Target, an acyl carrier protein from Bacteroidales: IFTMEINEFIEKFAEVVEVEDASALNADTKFRDLDEWSSLAGLSVITMFDEDFNVELTVAEFRQAVTVGDLYNMLEK

Starting antibody Fv: VH: QVQLQQSRAELARPGASVKMSCKASGYTFTVLLLQWVKQRPGQALEWIGYIYSPKNIIKNNQKFKDKATLTADKSSSTAYMQLSSLTSDDSAVYYCAREKGQDEYWGQGTTLTVSS VL: DIVLTQSPAILSVTPGDSVSLSCRASQSGPSIYHWYQQRSHESPRLLITYADTLASGIPSRFSGNGSGTDFTLNINSVETEDFGMYFCQQVGFERFTFGGGTKLEIK

In silico complex, binder last:
């Protein structure tokens, strides 16, 4: 399993949350402020960690993340 | 600032159907997570179902599977709930609620009275 | 199939008291928990999302904690506007579920 580059992570995140304009996203984006954000988007991101990256991210751990970059860094927990 | 406007109170006979609306305004309507909630007087909140527009998903509480039909019209930013085969047990206030970010906006409620 | 049991059903307190309201799920699973307040004759209002994160505009005297099947809403120094009903809600892909509620009333 190789470490993914942050831009690849951002693209995957945008796909999972179904962000309309992924080009506006970056590591500093506060993802809960996105218009597309919802509780189901949050569950989808947690599922993405498990299914696509084989990382079990608890809801408590997920809650600690503020930015997309925070989520990216959680790939190495 | 009111983001959800629900249709006005309904008075109906047993056996009839009613269709309620919940109109959203303000921000982007390409993403909609909206739930419908029933509350009889003095009772707990009861989840009816949700509409999740990014994935075109509608889920209903099994209790309401044959009672409530949920639809949405994205062009008018309006969600609808149709209640069929009305009985006195359907007399309640019905709320819609929409998530956005870490916030949730609730409509004012639509009161349905089913008179026997 | 999940059941959320809130306790106590009624909690009678004097303004200034600190209280805790319990919400217990019948089974665990990946899910998100919310807390709502409903004052008499009003629509519900979101207080807490993700079990412990305050919604916008909610006073800091409210807090939430918990994980797994046991969740708590705390109100530090109850104010007169805090009396009313409190509901927990579990959000999952297949369904949302409300608890039966706790009535917070003046002693």
């Amino acid at each position: 399993i190789f470490t993914m580059e942050i831009n690849e992570f951002i693209e995957k995140f945008a796909e999972v949350v179904e962000v309309e304009d992924a080009s506006a996203l970056n590591a500093d984006t506060k993802f809960r402020d996105l218009d597309e954000w919802s509780s189901l988007a949050g569950l989808s991101v947690i599922t993405m960690f498990d299914e696509d990256f084989n990382v079990e991210l608890t809801v408590a751990e997920f809650r600690q993340a503020v930015t997309v970059g925070d989520l990216y860094n959680m790939l190495e927990k | 600032q009111v983001q959800l406007q629900q249709s006005r109170a309904e008075l109906a006979r047993p056996g009839a159907s009613v269709k309620m609306s919940c109109k959203a305004s303000g921000y982007t309507f390409t993403v909609l997570l909206l739930q419908w909630v029933k509350q009889r007087p003095g009772q707990a909140l009861e989840w009816i179902g949700y509409i999740y527009s990014p994935k075109n998903i509608i889920k209903n509480n099994q209790k309401f599977k044959d009672k409530a039909t949920l639809t949405a019209d994205k062009s008018s930013s309006t969600a609808y709930m149709q209640l069929s085969s009305l009985t006195s047990d359907d007399s309640a206030v019905y709320y819609c609620a929409r998530e956005k970010g870490q916030d949730e906006y609730w409509g004012q409620g639509t009161t349905l009275t089913v008179s026997s | 199939d999940i059941v959320l049991t809130q306790s106590p059903a009624i909690l009678s307190v004097t303004p200034g008291d600190s209280v805790s309201l319990s919400c217990r799920a019948s089974q665990s699973g990946p899910s998100i928990y919310h807390w709502y307040q409903q004052r008499s004759h009003e629509s519900p209002r979101l207080l807490i999302t993700y079990a412990d994160t305050l919604a916008s505009g909610i006073p800091s005297r409210f807090s939430g904690n918990g994980s797994g099947t046991d969740f708590t809403l705390n109100i530090n120094s109850v104010e007169t506007e805090d009396f009313g009903m409190y509901f927990c809600q579990q959000v999952g892909f297949e369904r949302f579920t409300f608890g039966g509620g706790t009535k917070l009333e003046i002693k």

The site runs from the target's acidic loop, L34 to S38, into a helix bearing S39, L40 and L43, with E18 on one side and F62 and R63 on the other. Heavy-chain residues carry the prefix H:, light-chain residues L:, and target residues none. Numbering is sequential along each chain rather than by an antibody scheme.

All structures and binding effects here are a model's predictions, and none has been measured. Each round mutates the template, the best design so far.

## Round 1: L:F93E

Given L:F93E, the model expects diminished binding. In CDR-L3, the phenylalanine rests against L40, L43 and S44, whereas glutamate only grazes the two leucines. H:P54 also loses touch with E18. A carboxylate is probably a poor cover for this greasy patch, and the template stays.

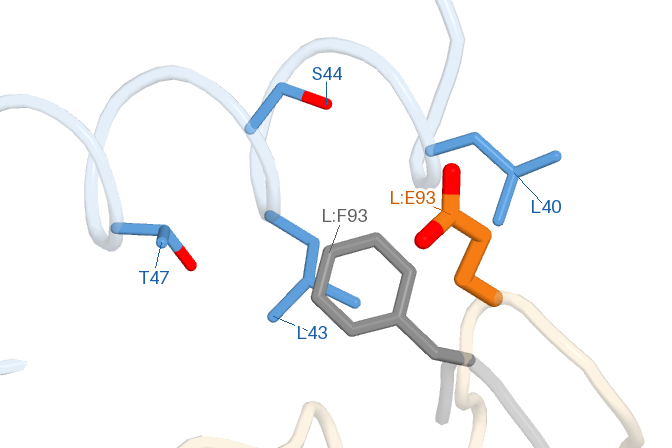
L:F93E beside L40, L43, S44 and T47, with the old side chain in gray, the new one in orange and target residues in blue. Here and below, any dashes link polar atoms that lie close in one sampled model; some don't hold up in repeat predictions, and the text doesn't count them.

## Round 2: L:R95P

Here is the call for L:R95P: predicted binding is sharply down. This CDR-L3 arginine has no lasting target contact, yet with proline the model cannot place the binder reliably. The contacts do not explain this, though proline may distort the loop. The mutation is dropped.

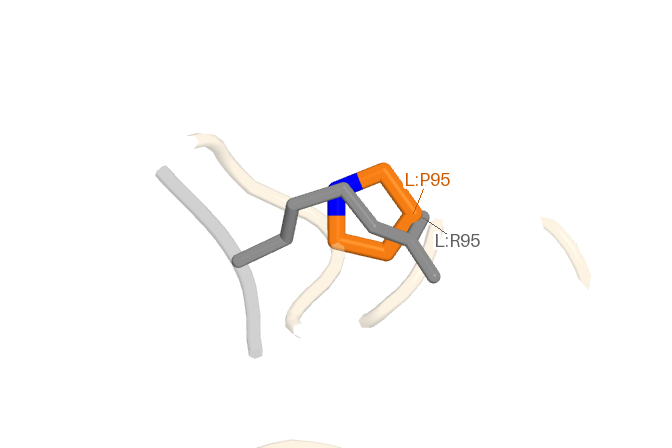
L:R95P laid onto the template's pose, with no target residue close enough to draw.

## Round 3: H:E99D

H:E99D presumably makes the binder superior to the template. Both acids, in CDR-H3, sit against S39 and hydrogen-bond to its side chain and backbone. H:K100 gains a hydrogen bond to the D35 backbone, while H:P54 leaves E18. The shorter acid may hold S39 with less flexibility and draw the loop closer. This becomes the template.

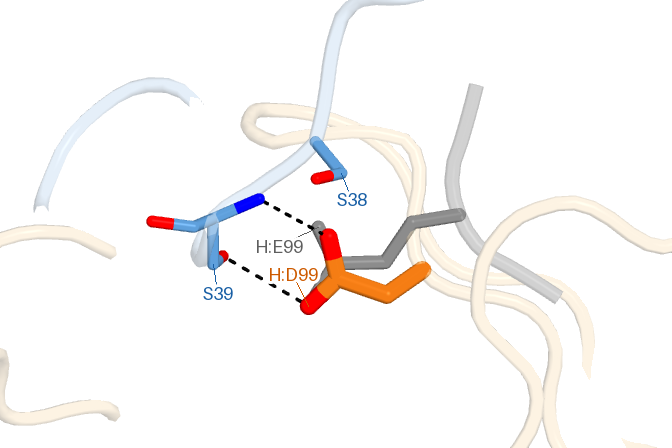
H:E99D next to S38 and S39.

## Round 4: L:T53Y

With L:T53Y, the model expects essentially unaltered binding. The CDR-L2 threonine just brushes R63, while tyrosine lies against it, and L:Y50 picks up V59. The extra contact seems to add little, so the template is retained.

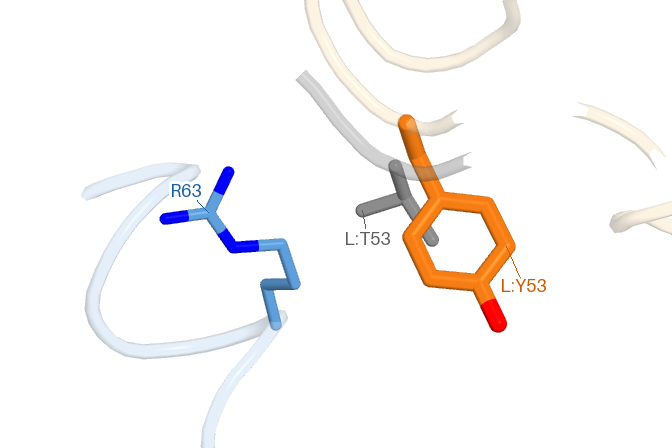
L:T53Y next to R63.

## Round 5: L:D52W+L:F93T

For L:D52W+L:F93T, the call is that binding is down. Tryptophan in CDR-L2 trades a salt bridge with R63 for simple contact. Threonine keeps L43 but gives up L40 and S44, and H:K100 loses its bond to D35. New contacts elsewhere with E18, S39 and V59 apparently do not compensate. Either mutation could be responsible, and neither is kept.

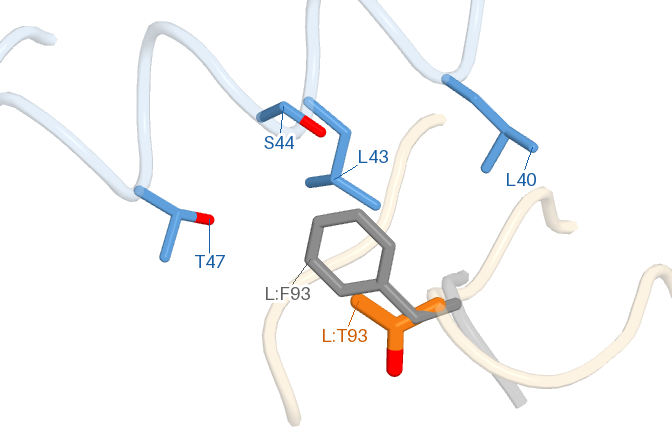
L:F93T with L40, L43, S44 and T47.

## Round 6: L:F93G

L:F93G presumably leaves the binder inferior to the template. Glycine hardly reaches L40 and L43 and loses S44, although H:Y52 gains a hydrogen bond to the E18 backbone and H:D99 meets S38. Since glycine carries no charge, the common problem with the replacements here is probably the missing hydrophobic ring. Phenylalanine stays.

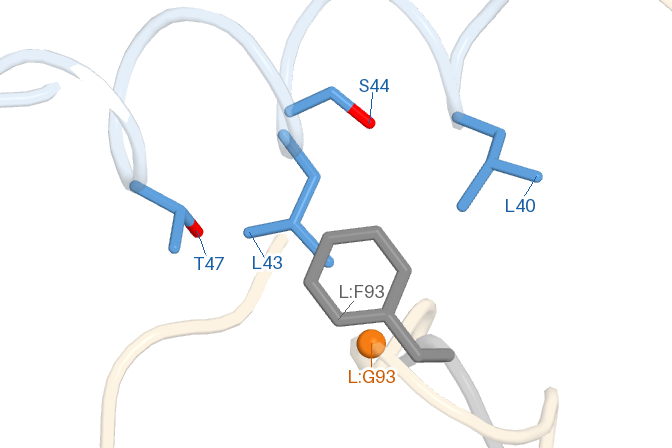
L:F93G with L40, L43, S44 and T47.

## Round 7: H:D99H

Given H:D99H, the model expects greatly diminished binding. Histidine still hydrogen-bonds to the side chain and backbone of S39 and adds contact with S38, but H:K100 lets go of D35. These changes hardly account for so large a drop. Both glutamate and aspartate fare better, suggesting that a carboxylate suits the serine and its backbone NH. Aspartate stays.

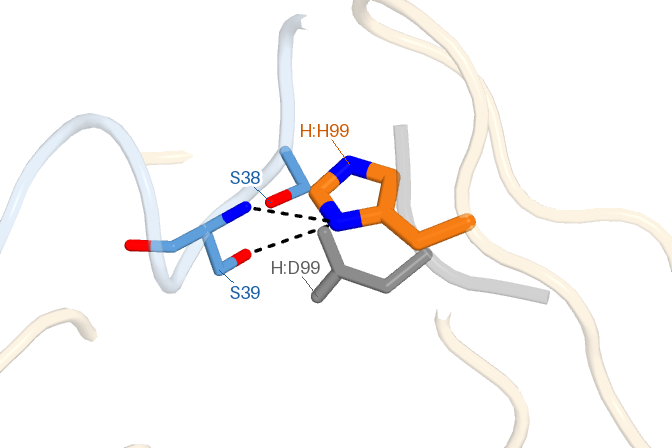
H:D99H next to S38 and S39.

## Round 8: H:L33P+L:D52A

The call for H:L33P+L:D52A is that predicted binding is up. Proline in CDR-H1 keeps the leucine's contacts with S38 and L40, and alanine touches R63 in place of the salt bridge. H:L32 now meets E36, and H:D99 adds S38 and a hydrogen bond to the L40 backbone, while H:K100 releases D35.

Proline may stiffen its loop, but credit cannot be divided between the mutations. The salt bridge is evidently dispensable in this pairing, and both enter the template.

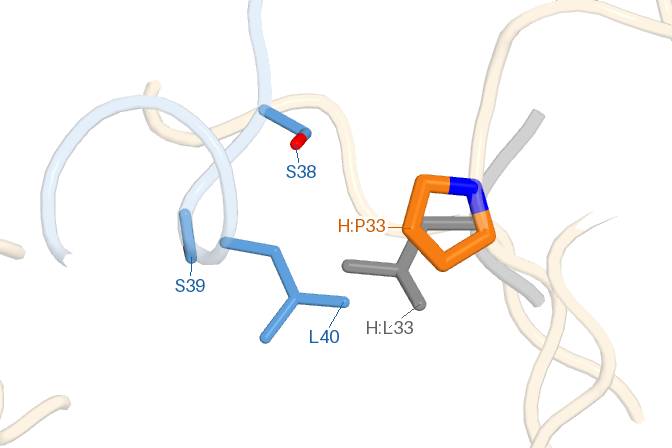
H:L33P with S38, S39 and L40.

## Round 9: H:D103L

In terms of binding the target, H:D103L presumably makes the binder superior to the template. Neither residue holds a steady target contact from this CDR-H3 position, but the interface shifts. H:Y52 meets L40, L:P30 meets L43, and the H:G101 backbone hydrogen-bonds to S39. H:D99 gives up its new links to S38 and L40, and L:H34 its bond to S39.

The effect looks indirect, perhaps through loop shape or less negative charge near an acidic target. Leucine is carried forward.

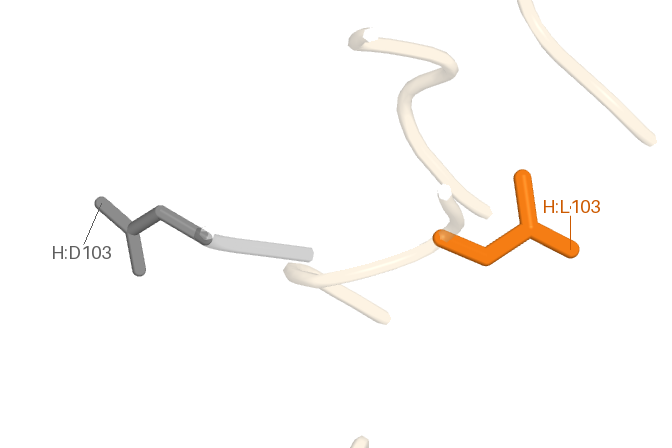
H:D103L, with the old binder laid onto the new pose and no target residue close enough to draw.

## Round 10: H:K100D+L:Y50Q

Given H:K100D+L:Y50Q, the model expects much weaker binding. In the template, H:K100 hydrogen-bonds to the backbone of L34 and W37, while L:Y50 in CDR-L2 lies against R32, F62 and R63 and hydrogen-bonds to both arginines. The variant has no reliable docking position. An acid facing the acidic loop and the loss of the ring are both plausible causes, and the pair is discarded.

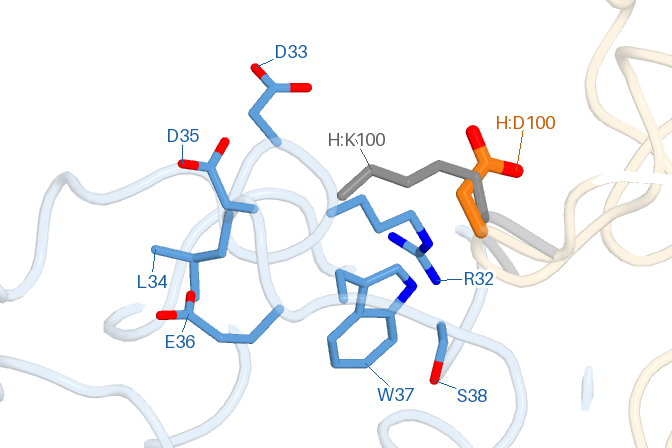
H:K100D laid onto the template's pose, beside target residues R32 through S38.

## Round 11: H:P54R

For H:P54R, predicted binding is flat. The CDR-H2 proline has no persistent target contact, and arginine reaches out to form a salt bridge with E20. An ion pair at the rim may gain little over being solvated by water. The template is unchanged.

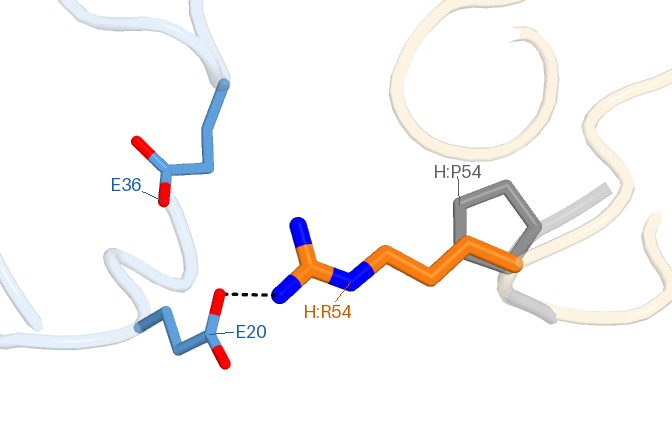
H:P54R with E20 and E36.

## Round 12: H:L32R

H:L32R presumably makes the binder far inferior to the template. The CDR-H1 leucine skims D35 through S38, whereas arginine presses against D35 and hydrogen-bonds to the backbone of L34 and W37. H:K100 loses its own bond to W37, and H:P33 and H:Y52 come off L40, although H:K59 reaches it. Arginine may compete with H:K100 for the same backbone and unseat its neighbours. Leucine stays.

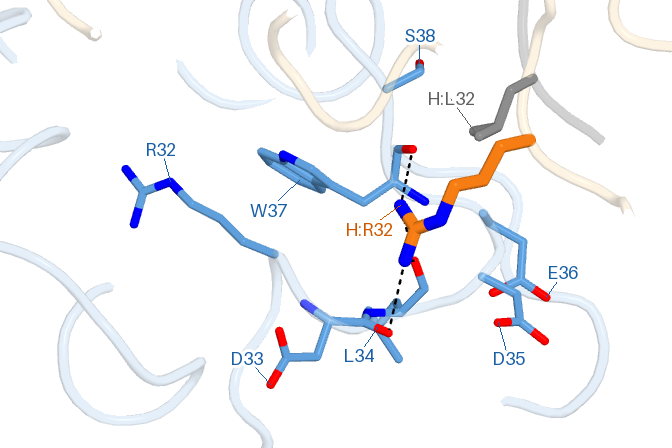
H:L32R beside target residues R32 through S38.

## Round 13: H:Y52L

With H:Y52L, the model expects about the same binding. The CDR-H2 tyrosine rests on L40, leucine makes only glancing contact with it, and H:K55 slips off E18. The aromatic ring appears inessential, but tyrosine remains in the template.

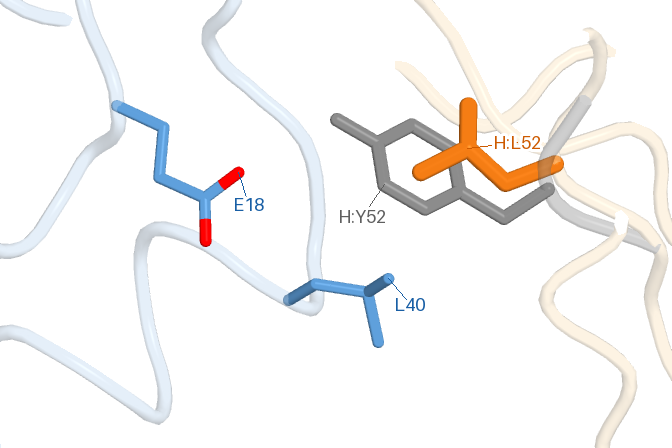
H:Y52L with E18 and L40.

## Round 14: H:Y52G

Here the call for H:Y52G is that binding is down. Glycine has no stable target contact, and H:P33 leaves L40 too. H:Y50 gains S38 and H:P54 gains E18, but L:S31 loses L57 and L:I32 loses G42. Since leucine is tolerated, some bulk probably helps support the loop and its seating over L40. The mutation is dropped.

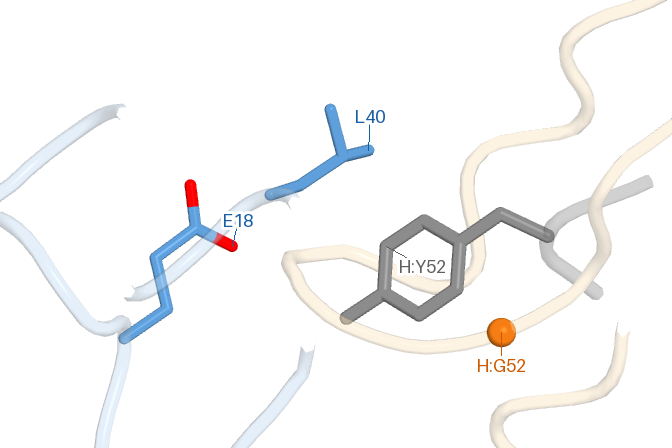
H:Y52G with E18 and L40.

## Round 15: L:Y50D

L:Y50D presumably renders the binder inferior to the template. Aspartate forms a salt bridge with R32 and retains the contact and backbone hydrogen bond with R63, but no longer lies against R32 or F62. Matching the arginines' charge apparently cannot replace a ring that covers both them and F62. Tyrosine stays.

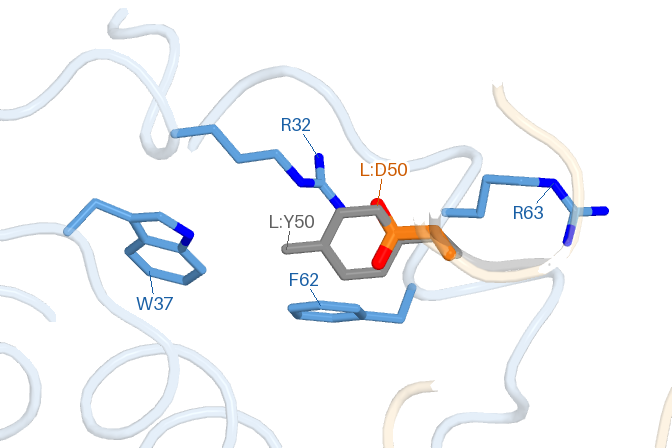
L:Y50D with R32, W37, F62 and R63.

## Round 16: L:V91L

Given L:V91L, the model expects little change in binding. Valine in CDR-L3 touches L43, and leucine adds S39. H:K100 gains a bond to the D35 backbone, L:P30 moves from L43 to I46, and L:S31 loses L57 and V59. The gains and losses seem to cancel, so valine is retained.

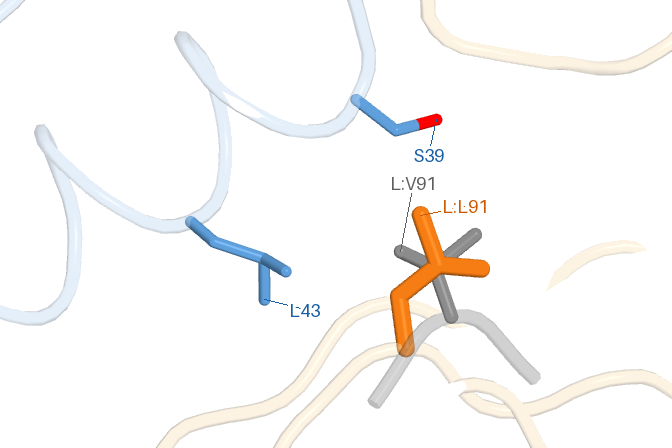
L:V91L with S39 and L43.

## Round 17: H:G101R

The call for H:G101R is that predicted binding is steeply down. This CDR-H3 glycine bonds to S39 through its backbone. Arginine instead lies along D33 to D35, with a salt bridge to D35 and hydrogen bonds to the backbone of D33 and W37. Meanwhile H:Y52 leaves L40, H:D99 sits less closely against S39, and H:K100 loses L34. The large side chain probably pulls the loop out of position, and glycine stays.

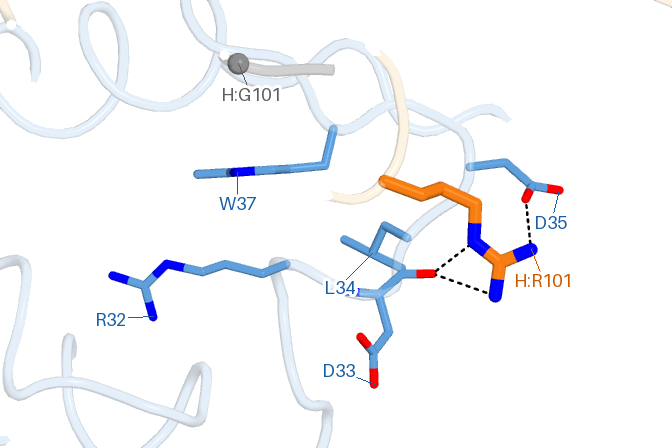
H:G101R with R32, D33, L34, D35 and W37, the old binder laid onto the new pose.

## Final design

The best design is the template from round 9, carrying H:L33P+H:E99D+H:D103L+L:D52A. It is predicted to bind far better than the start, with a confidently modelled interface.

Final sequence: VH: QVQLQQSRAELARPGASVKMSCKASGYTFTVLPLQWVKQRPGQALEWIGYIYSPKNIIKNNQKFKDKATLTADKSSSTAYMQLSSLTSDDSAVYYCARDKGQLEYWGQGTTLTVSS VL: DIVLTQSPAILSVTPGDSVSLSCRASQSGPSIYHWYQQRSHESPRLLITYAATLASGIPSRFSGNGSGTDFTLNINSVETEDFGMYFCQQVGFERFTFGGGTKLEIK

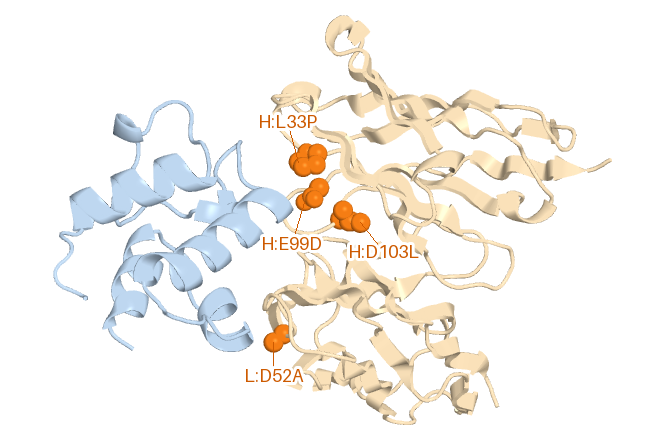
The final complex, with the target in pale blue, the binder in pale orange and side chains that differ from the start as orange spheres.

## What the target wants

The predictions favor a polar grip on S39 surrounded by hydrophobic cover. A short acid at H:99 and the backbone of glycine at H:101 hold the serine, while H:K100 bonds to the backbone of the preceding loop. L40 is covered by H:P33, H:Y50 and a bulky residue at H:52, where tyrosine or leucine serves. L43 is covered by L:P30, L:I32, valine or leucine at L:91, and phenylalanine at L:93.

At R32, F62 and R63, the model prefers tyrosine at L:50 to an acid, and alanine at L:52 is compatible with the best design. Away from direct contact, it prefers leucine to aspartate at H:103.

The predictions argue against small or acidic replacements at L:93, glycine at H:52, histidine at H:99, proline at L:95, and arginine crowded against the acidic loop from H:32 or H:101. None of the new salt bridges improves predicted binding, so charge pairing appears to matter less here than keeping the loops seated around S39, L40 and L43.